Mutations in a nanobody modeled against a DUF4760 domain-containing protein

A helical tyrosine, contacted through both its side chain and its backbone, marked the binding site on the target, a DUF4760 domain-containing protein from Pseudomonadota. The structures were computed rather than measured, so every effect on binding described here is a prediction.

Target sequence: MIDDETLRLWEFGSYLVTVVGLPLAAFALWRESRAERENERKEIEQRDEETYLRLSEQYTEFVRDVLAYPELGLHPRLPAPSGLDADQAARRLLFFEMLIALFERAYILLYEEASDPQGARRWQSWADTMQQWCAREDFRDALPGLLVGEDPAFSTYILGLRVPSAATRTSG

Starting nanobody (VHH) sequence: QVQLQESGGGLVQPGGSLRLSCAASGTDLSLNYMGWYRQAPGKERELVASIWSDGTIDYAESVEGRFTISRDNVKNTLYLQMNSLKPEDTAMYYCRDILRNSWGQGTQVTVSS

Predicted starting complex, target first:
Amino acid sequence: MIDDETLRLWEFGSYLVTVVGLPLAAFALWRESRAERENERKEIEQRDEETYLRLSEQYTEFVRDVLAYPELGLHPRLPAPSGLDADQAARRLLFFEMLIALFERAYILLYEEASDPQGARRWQSWADTMQQWCAREDFRDALPGLLVGEDPAFSTYILGLRVPSAATRTSG
Amino acid sequence: QVQLQESGGGLVQPGGSLRLSCAASGTDLSLNYMGWYRQAPGKERELVASIWSDGTIDYAESVEGRFTISRDNVKNTLYLQMNSLKPEDTAMYYCRDILRNSWGQGTQVTVSS
């Protein structure tokens, strides 16, 4: 036999579950959805940071390799050297080929990810580096030949970075 | 950070003209790689015109001879002069800093008879 107090307790408990439980459940689902989106964003950001560091490391290795050949003047802010012999010119071209492969990789992996502030900073670093190299006359003149067989979107992009005239070059 | 603000859109009759403006801040348009894009309803964004760092200009085939891209380095503003407008030119027009992959908010151009 259920008495009136037990019925009132059941009604009160049922009302509490409805009035409090539904908003709490909705909030918990909202929190879980936000947490999943935040975790996904963090995983993408960590992957993008690892990719950026790996590419930066490869550029550092390029710099170390060119230190053995100072006569090639392979620094983007220095003027292009003149008077290279055939062996030196061939070696410079191989370094340009390595550099183009690295730039294309950076473009493919980082350019479309520049939509957020961290991605924009990562890409700006690479864009600045590419622009500096495109200001060098020797790299700029070699560029069309270096791009044969490369990704068409990248080829269009880097050709668009070529800088006019010697008046814009940095003197060293 | 790059900020691009388009203006100059509106409603115009076929055969009419409009000049779009893109005021830039946080980037120097001289020696930059800039472009105008458009997106018609239900279509992908497409390049309309671009200006390269060396000043070389490219136009989409559909607008060549009718549209002219230019920049004013004093005002740091990119322009698109659109002449002989057709209903097919109806779209949202966007300014883009291609070097940095940065977009403006867009300005609507509507060509209707």

Residues are numbered sequentially along each chain, not by an antibody scheme. The tyrosine, target Y111, was met by the nanobody's CDR3, which also reached target W123, Q124, A127, Q131 and Y157. CDR1 and CDR2 lay near target Q131 and the helix end at G160 and L161. All mutations were made in the nanobody, and each variant was compared with the parent, meaning the best design up to that point.

Trial 1. D54K, in CDR2, came out far behind in the prediction. D54 had only grazed the target loop of R162, V163 and P164, and the lysine variant could not be placed reliably on the target. A positive charge near target R162 may have been unfavorable, but so light a contact did not explain the size of the loss.

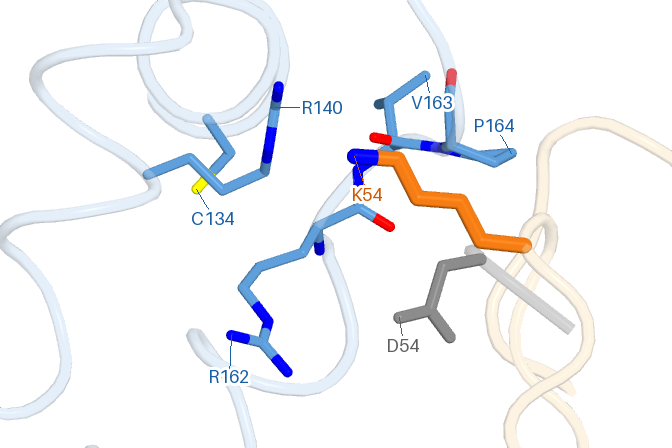
D54K overlaid on the parent's pose near target R162, V163 and P164, with the old side chain gray, the new one orange and target residues blue. Here and below, any dashes link polar atoms that lie close in one sampled model; some don't hold up in repeat predictions, and the text doesn't count them.

Trial 2. With S53W, also in CDR2, predicted binding was much weaker. The small serine had rested against target L161, whereas tryptophan left no dependable model of the complex. An indole ring was probably too bulky for a position so close to the target helix.

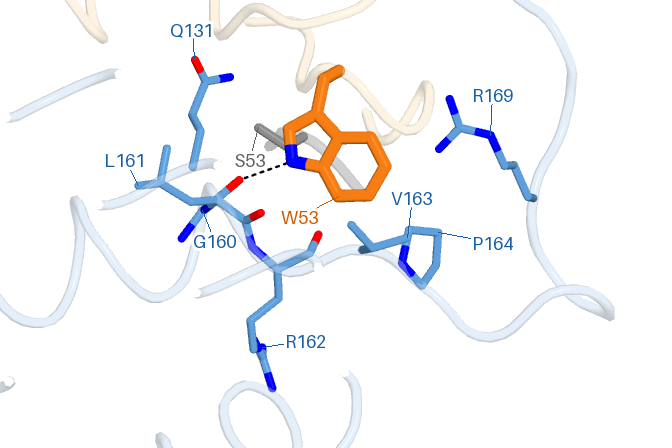
S53W with target Q131, G160, L161 and R162.

Trial 3. S53E/R96K, spanning CDR2 and CDR3, finished far behind the parent in the prediction. S53 had touched target L161 and R96 had hydrogen-bonded to target Y111, but the variant's placement was uncertain. Glutamate added length and charge, while lysine kept arginine's charge with less reach and fewer hydrogen-bond donors. Either change could have been responsible.

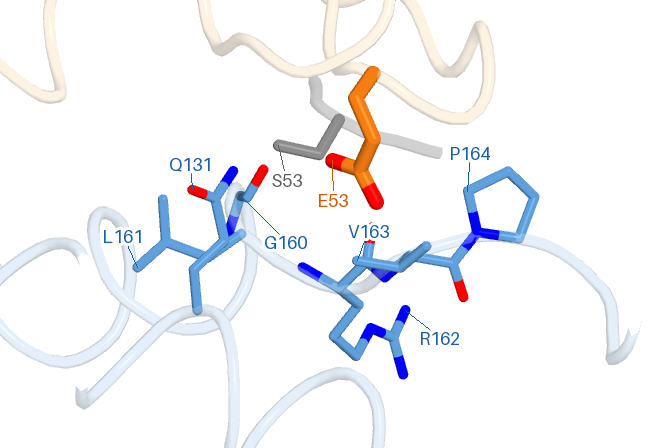
S53E overlaid on the parent's pose near target Q131, G160 and L161.

Trial 4. N101F, in CDR3, made predicted binding much weaker. N101 had lain against target Y111 and hydrogen-bonded to its backbone. A phenyl ring cannot supply that bond and needs more room, which may be why no convincing complex emerged.

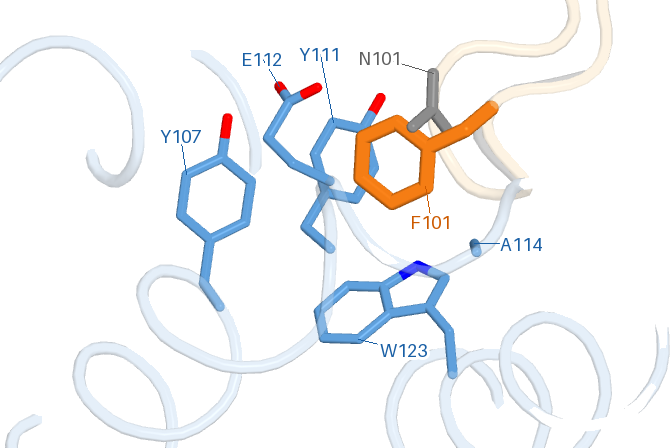
N101F overlaid on the parent's pose near target Y111, E112 and W123.

Trial 5. D54E/N101Y, in CDR2 and CDR3, came out far behind in the prediction. Glutamate lengthened the acid beside target R162, and tyrosine put a large ring in place of the amide that had bound the backbone of target Y111. No reliable pose resulted. The second change resembled N101F, so the effect of D54E itself remained unknown.

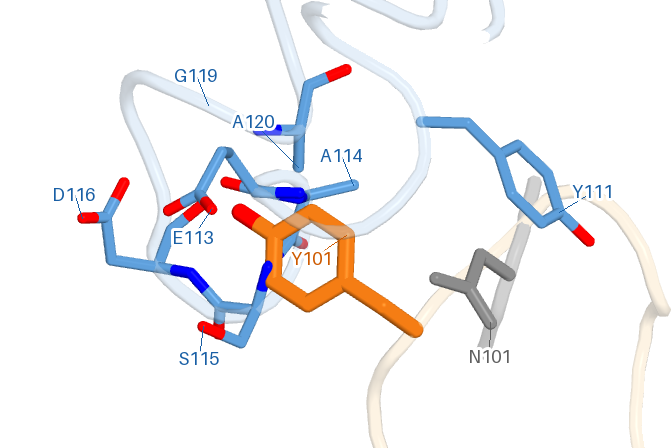
N101Y overlaid on the parent's pose near target Y111, A114 and S115.

Trial 6. With W52Y/L99S, in CDR2 and CDR3, predicted binding was stronger, and the variant became the parent. W52 had covered target L159 and G160, while the smaller Y52 covered only G160. S99 gave up the leucine's packing on target A127 and Q131 but kept the backbone hydrogen bonds to target W123 and Y157. Nanobody R100 also traded its hydrogen bond to target Q124 for a salt bridge with target D128. The smaller side chains may have let the loops settle differently, though neither mutation could be credited alone.

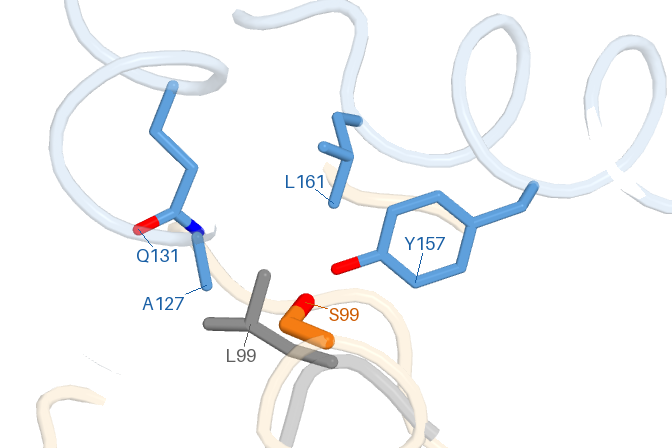
L99S with target A127, Q131, Y157 and L161.

Trial 7. S53R left predicted binding much weaker. In the new parent, S53 hydrogen-bonded to the backbone of target G160 through both its main chain and its hydroxyl, and it nestled against target L161 and V163. The arginine variant could not be positioned with confidence. As with the earlier replacements here, a larger residue probably disrupted a close fit.

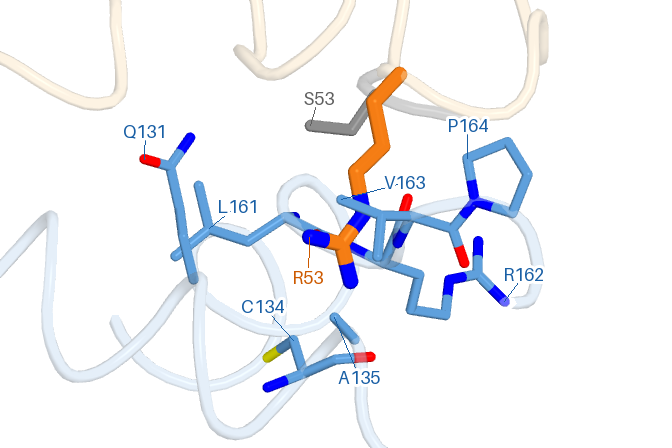
S53R overlaid on the parent's pose near target Q131, L161 and V163.

Trial 8. D54S fell far behind in the prediction. D54 now made a main-chain hydrogen bond with the backbone of target R162, which serine could in principle have kept, yet the variant had no well-defined pose. The contacts did not explain this. The aspartate may have shaped the CDR2 turn or complemented the nearby arginine's charge.

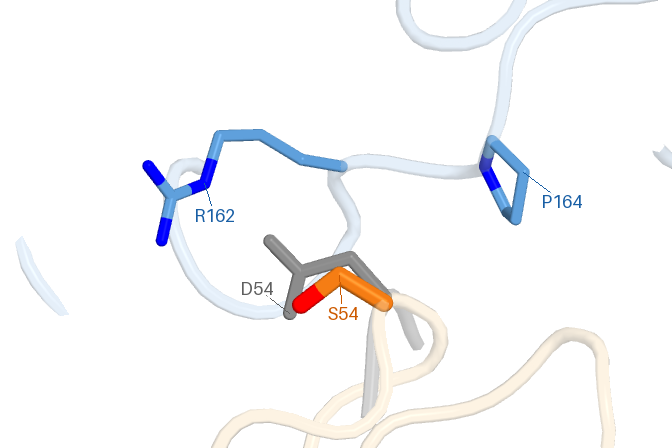
D54S overlaid on the parent's pose beside target R162 and P164.

Trial 9. For I98F, in CDR3, predicted binding was weaker. Phenylalanine kept the backbone hydrogen bond to target Y111 but lost the isoleucine's packing against target Y157. Nanobody Y33, in CDR1, which had come to lean on Y157 in the parent, lost that contact too. The flat ring apparently fitted less well than a compact, branched side chain.

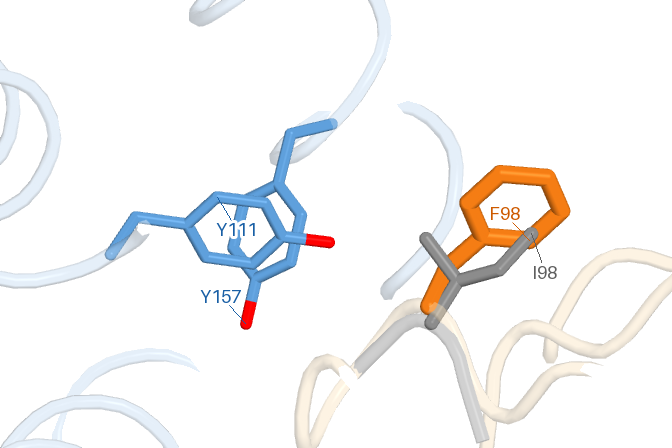
I98F with target Y111 and Y157.

Trial 10. R96K/N101I, both in CDR3, came out far behind in the prediction. The mutations replaced side chains that had each hydrogen-bonded to target Y111, and the complex could no longer be modeled reliably. Isoleucine had no polar group to stand in for the amide, but its effect could not be separated from that of the lysine.

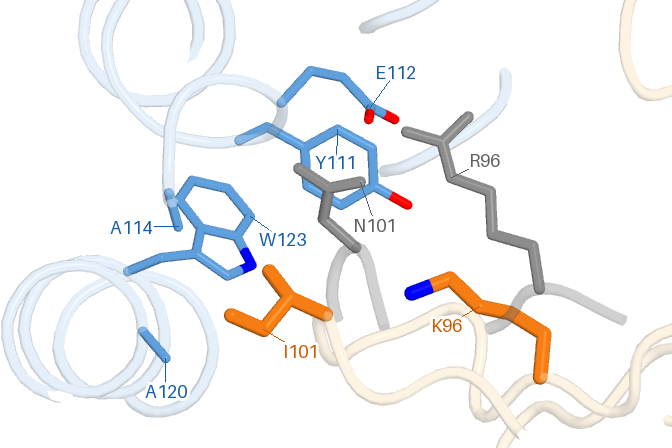
R96K/N101I with target Y111, E112, A114 and W123.

Trial 11. I98L gave weaker predicted binding. As with phenylalanine, the backbone hydrogen bond to target Y111 survived, while both residue 98 and nanobody Y33 lost their packing on target Y157. Leucine matches isoleucine in size and is similarly hydrophobic, so the position of the branch seemed to matter.

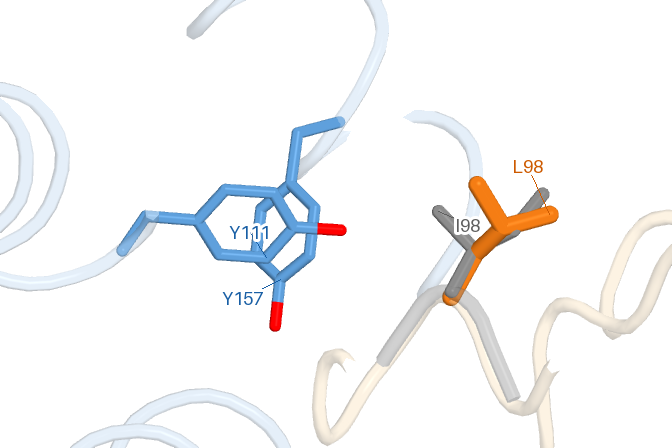
I98L with target Y111 and Y157.

Trial 12. I98Y ended far behind the parent in the prediction. Whereas I98 had joined target Y111 and Y157 through its backbone and side chain respectively, tyrosine yielded no trustworthy pose. It may have compounded the poor fit of a ring by bringing a hydroxyl into a nonpolar contact.

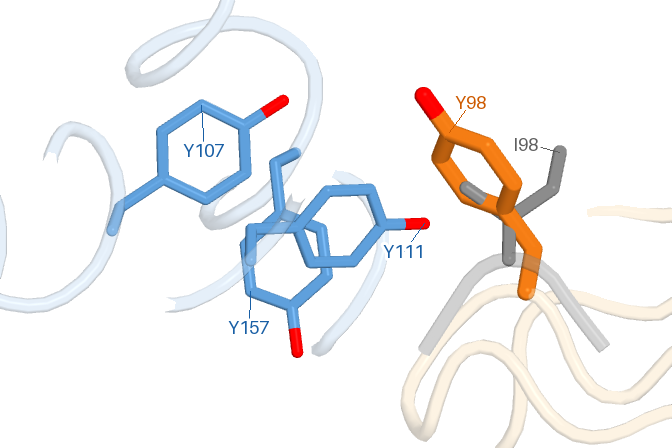
I98Y with target Y107, Y111 and Y157.

Trial 13. With N101L, predicted binding was much weaker. Leucine is close to asparagine in shape but cannot hydrogen-bond through its side chain to the backbone of target Y111, and the variant's position was left unresolved. This suggested that the amide mattered, and that bulk was not the only problem with the aromatic replacements.

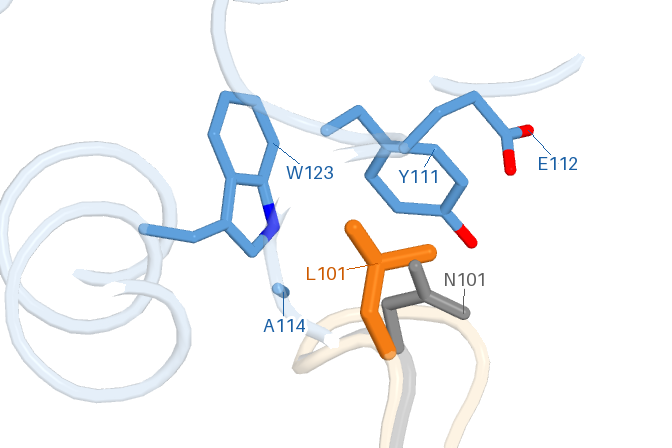
N101L overlaid on the parent's pose near target Y111, E112 and W123.

Trial 14. D54Q came out far behind in the prediction. The parent's backbone hydrogen bond with target R162 gave way to an uncertain pose. Glutamine is polar but longer than aspartate and uncharged. The result again pointed to a role for the short acidic side chain that the direct contacts did not reveal.

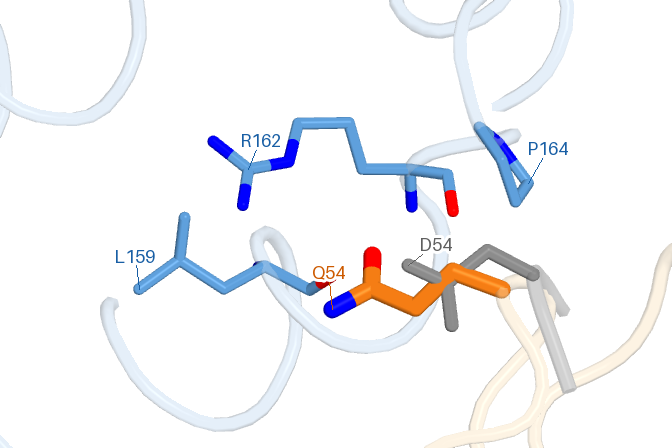
D54Q with target L159, R162 and P164.

Trial 15. R100Y, in CDR3, came out ahead in the prediction and was carried forward. The arginine had formed a salt bridge with target D128. Tyrosine instead lay against target Q124 and A127 and hydrogen-bonded to target D128 and Q131. A ring that covered the helix surface while keeping polar contacts was apparently worth more than the charge pair.

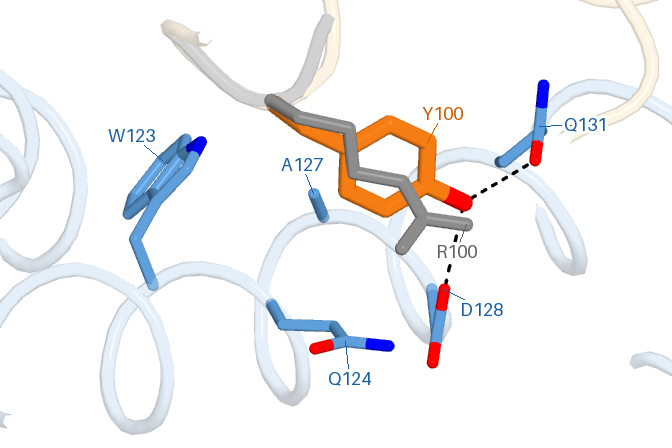
R100Y with target Q124, A127, D128 and Q131.

Trial 16. S99E made predicted binding weaker. Glutamate retained the backbone hydrogen bonds to target W123 and Y157, reached target L161 and added a hydrogen bond to target Q131. Nanobody N32, in CDR1, meanwhile lost its own bond to Q131. The cost of placing a carboxylate against a nonpolar leucine may have outweighed the added contacts.

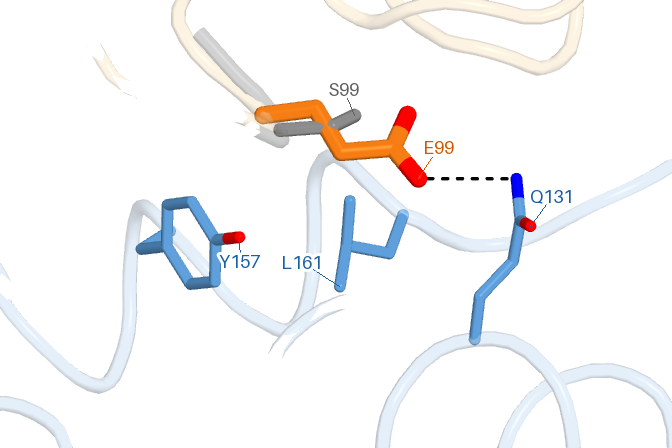
S99E with target Q131, Y157 and L161.

Trial 17. For Y52F/N101T, in CDR2 and CDR3, predicted binding was much weaker. Phenylalanine removed the hydroxyl from the ring lying over target G160, and the shorter threonine may have been unable to reach the backbone of target Y111 as asparagine had. No credible complex was obtained. Given the earlier losses at position 101, this said little about the need for the Y52 hydroxyl.

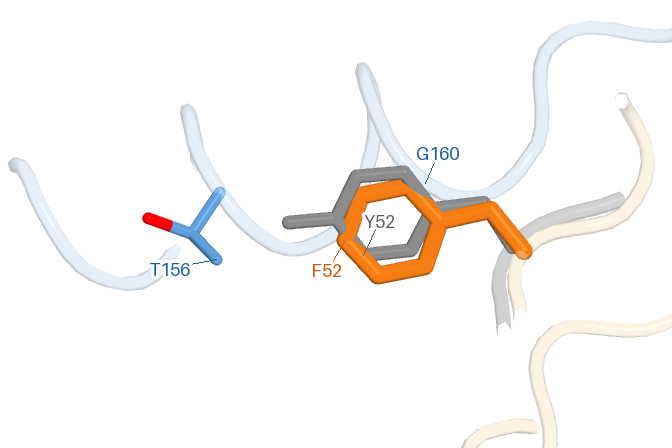
Y52F overlaid on the parent's pose near target T156 and G160.

Trial 18. S99M came out ahead in the prediction and was kept. Methionine preserved the backbone hydrogen bonds to target W123 and Y157 and added packing against target A127, Q131 and L161. Nanobody Y33 gained contact with L161, and nanobody S53 hydrogen-bonded to Q131, while N32 lost its bond to that residue. Because the N32 bond had also disappeared with glutamate, the difference probably lay in methionine's flexible, uncharged side chain, which suited this largely nonpolar patch.

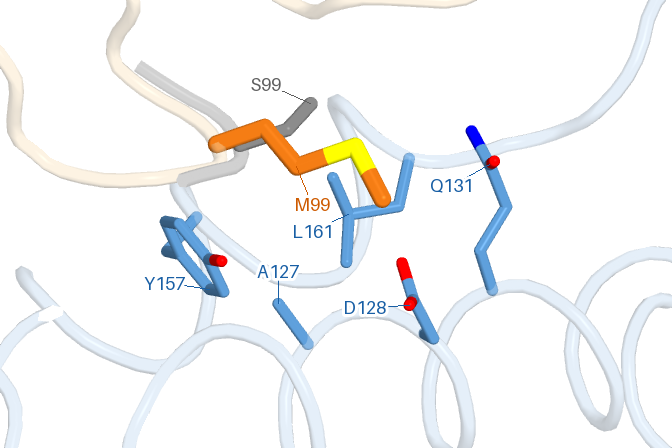
S99M with target A127, Q131, Y157 and L161.

The best design carried W52Y/L99M/R100Y relative to the start. Its predicted binding was much stronger than that of the starting nanobody, and its interface was modeled with confidence.

Final nanobody sequence: QVQLQESGGGLVQPGGSLRLSCAASGTDLSLNYMGWYRQAPGKERELVASIYSDGTIDYAESVEGRFTISRDNVKNTLYLQMNSLKPEDTAMYYCRDIMYNSWGQGTQVTVSS

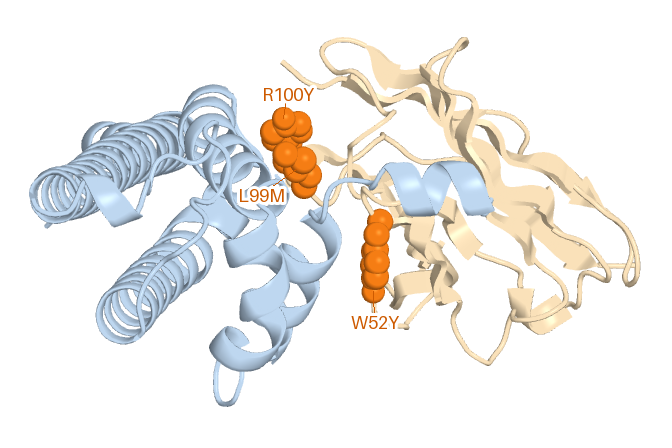
The whole final complex, with the target pale blue, the nanobody pale orange and the side chains that differ from the start as orange spheres.

Overall, the predictions favored a CDR3 anchored on target Y111 by R96, the backbone of I98 and the small amide of N101. They favored isoleucine at nanobody position 98 to pack against target Y157, alongside Y33. At position 99, whose backbone bound target W123 and Y157, they favored a flexible nonpolar side chain reaching target A127, Q131 and L161. At position 100 they favored an aromatic ring with a hydroxyl, lying on the helix and bonding to target D128. In CDR2, the preferred arrangement had a small serine at 53 against target G160 and L161, aspartate at 54 beside target R162, and tyrosine at 52 over G160, although W52Y was never tested alone.

The predictions argued against larger residues at nanobody position 53, replacement of D54, leucine or aromatic rings at 98, glutamate at 99, and nonpolar or bulky residues at 101. R96K, Y52F, D54E and N101T appeared only in pairs that fell far behind, so their individual effects remained unresolved.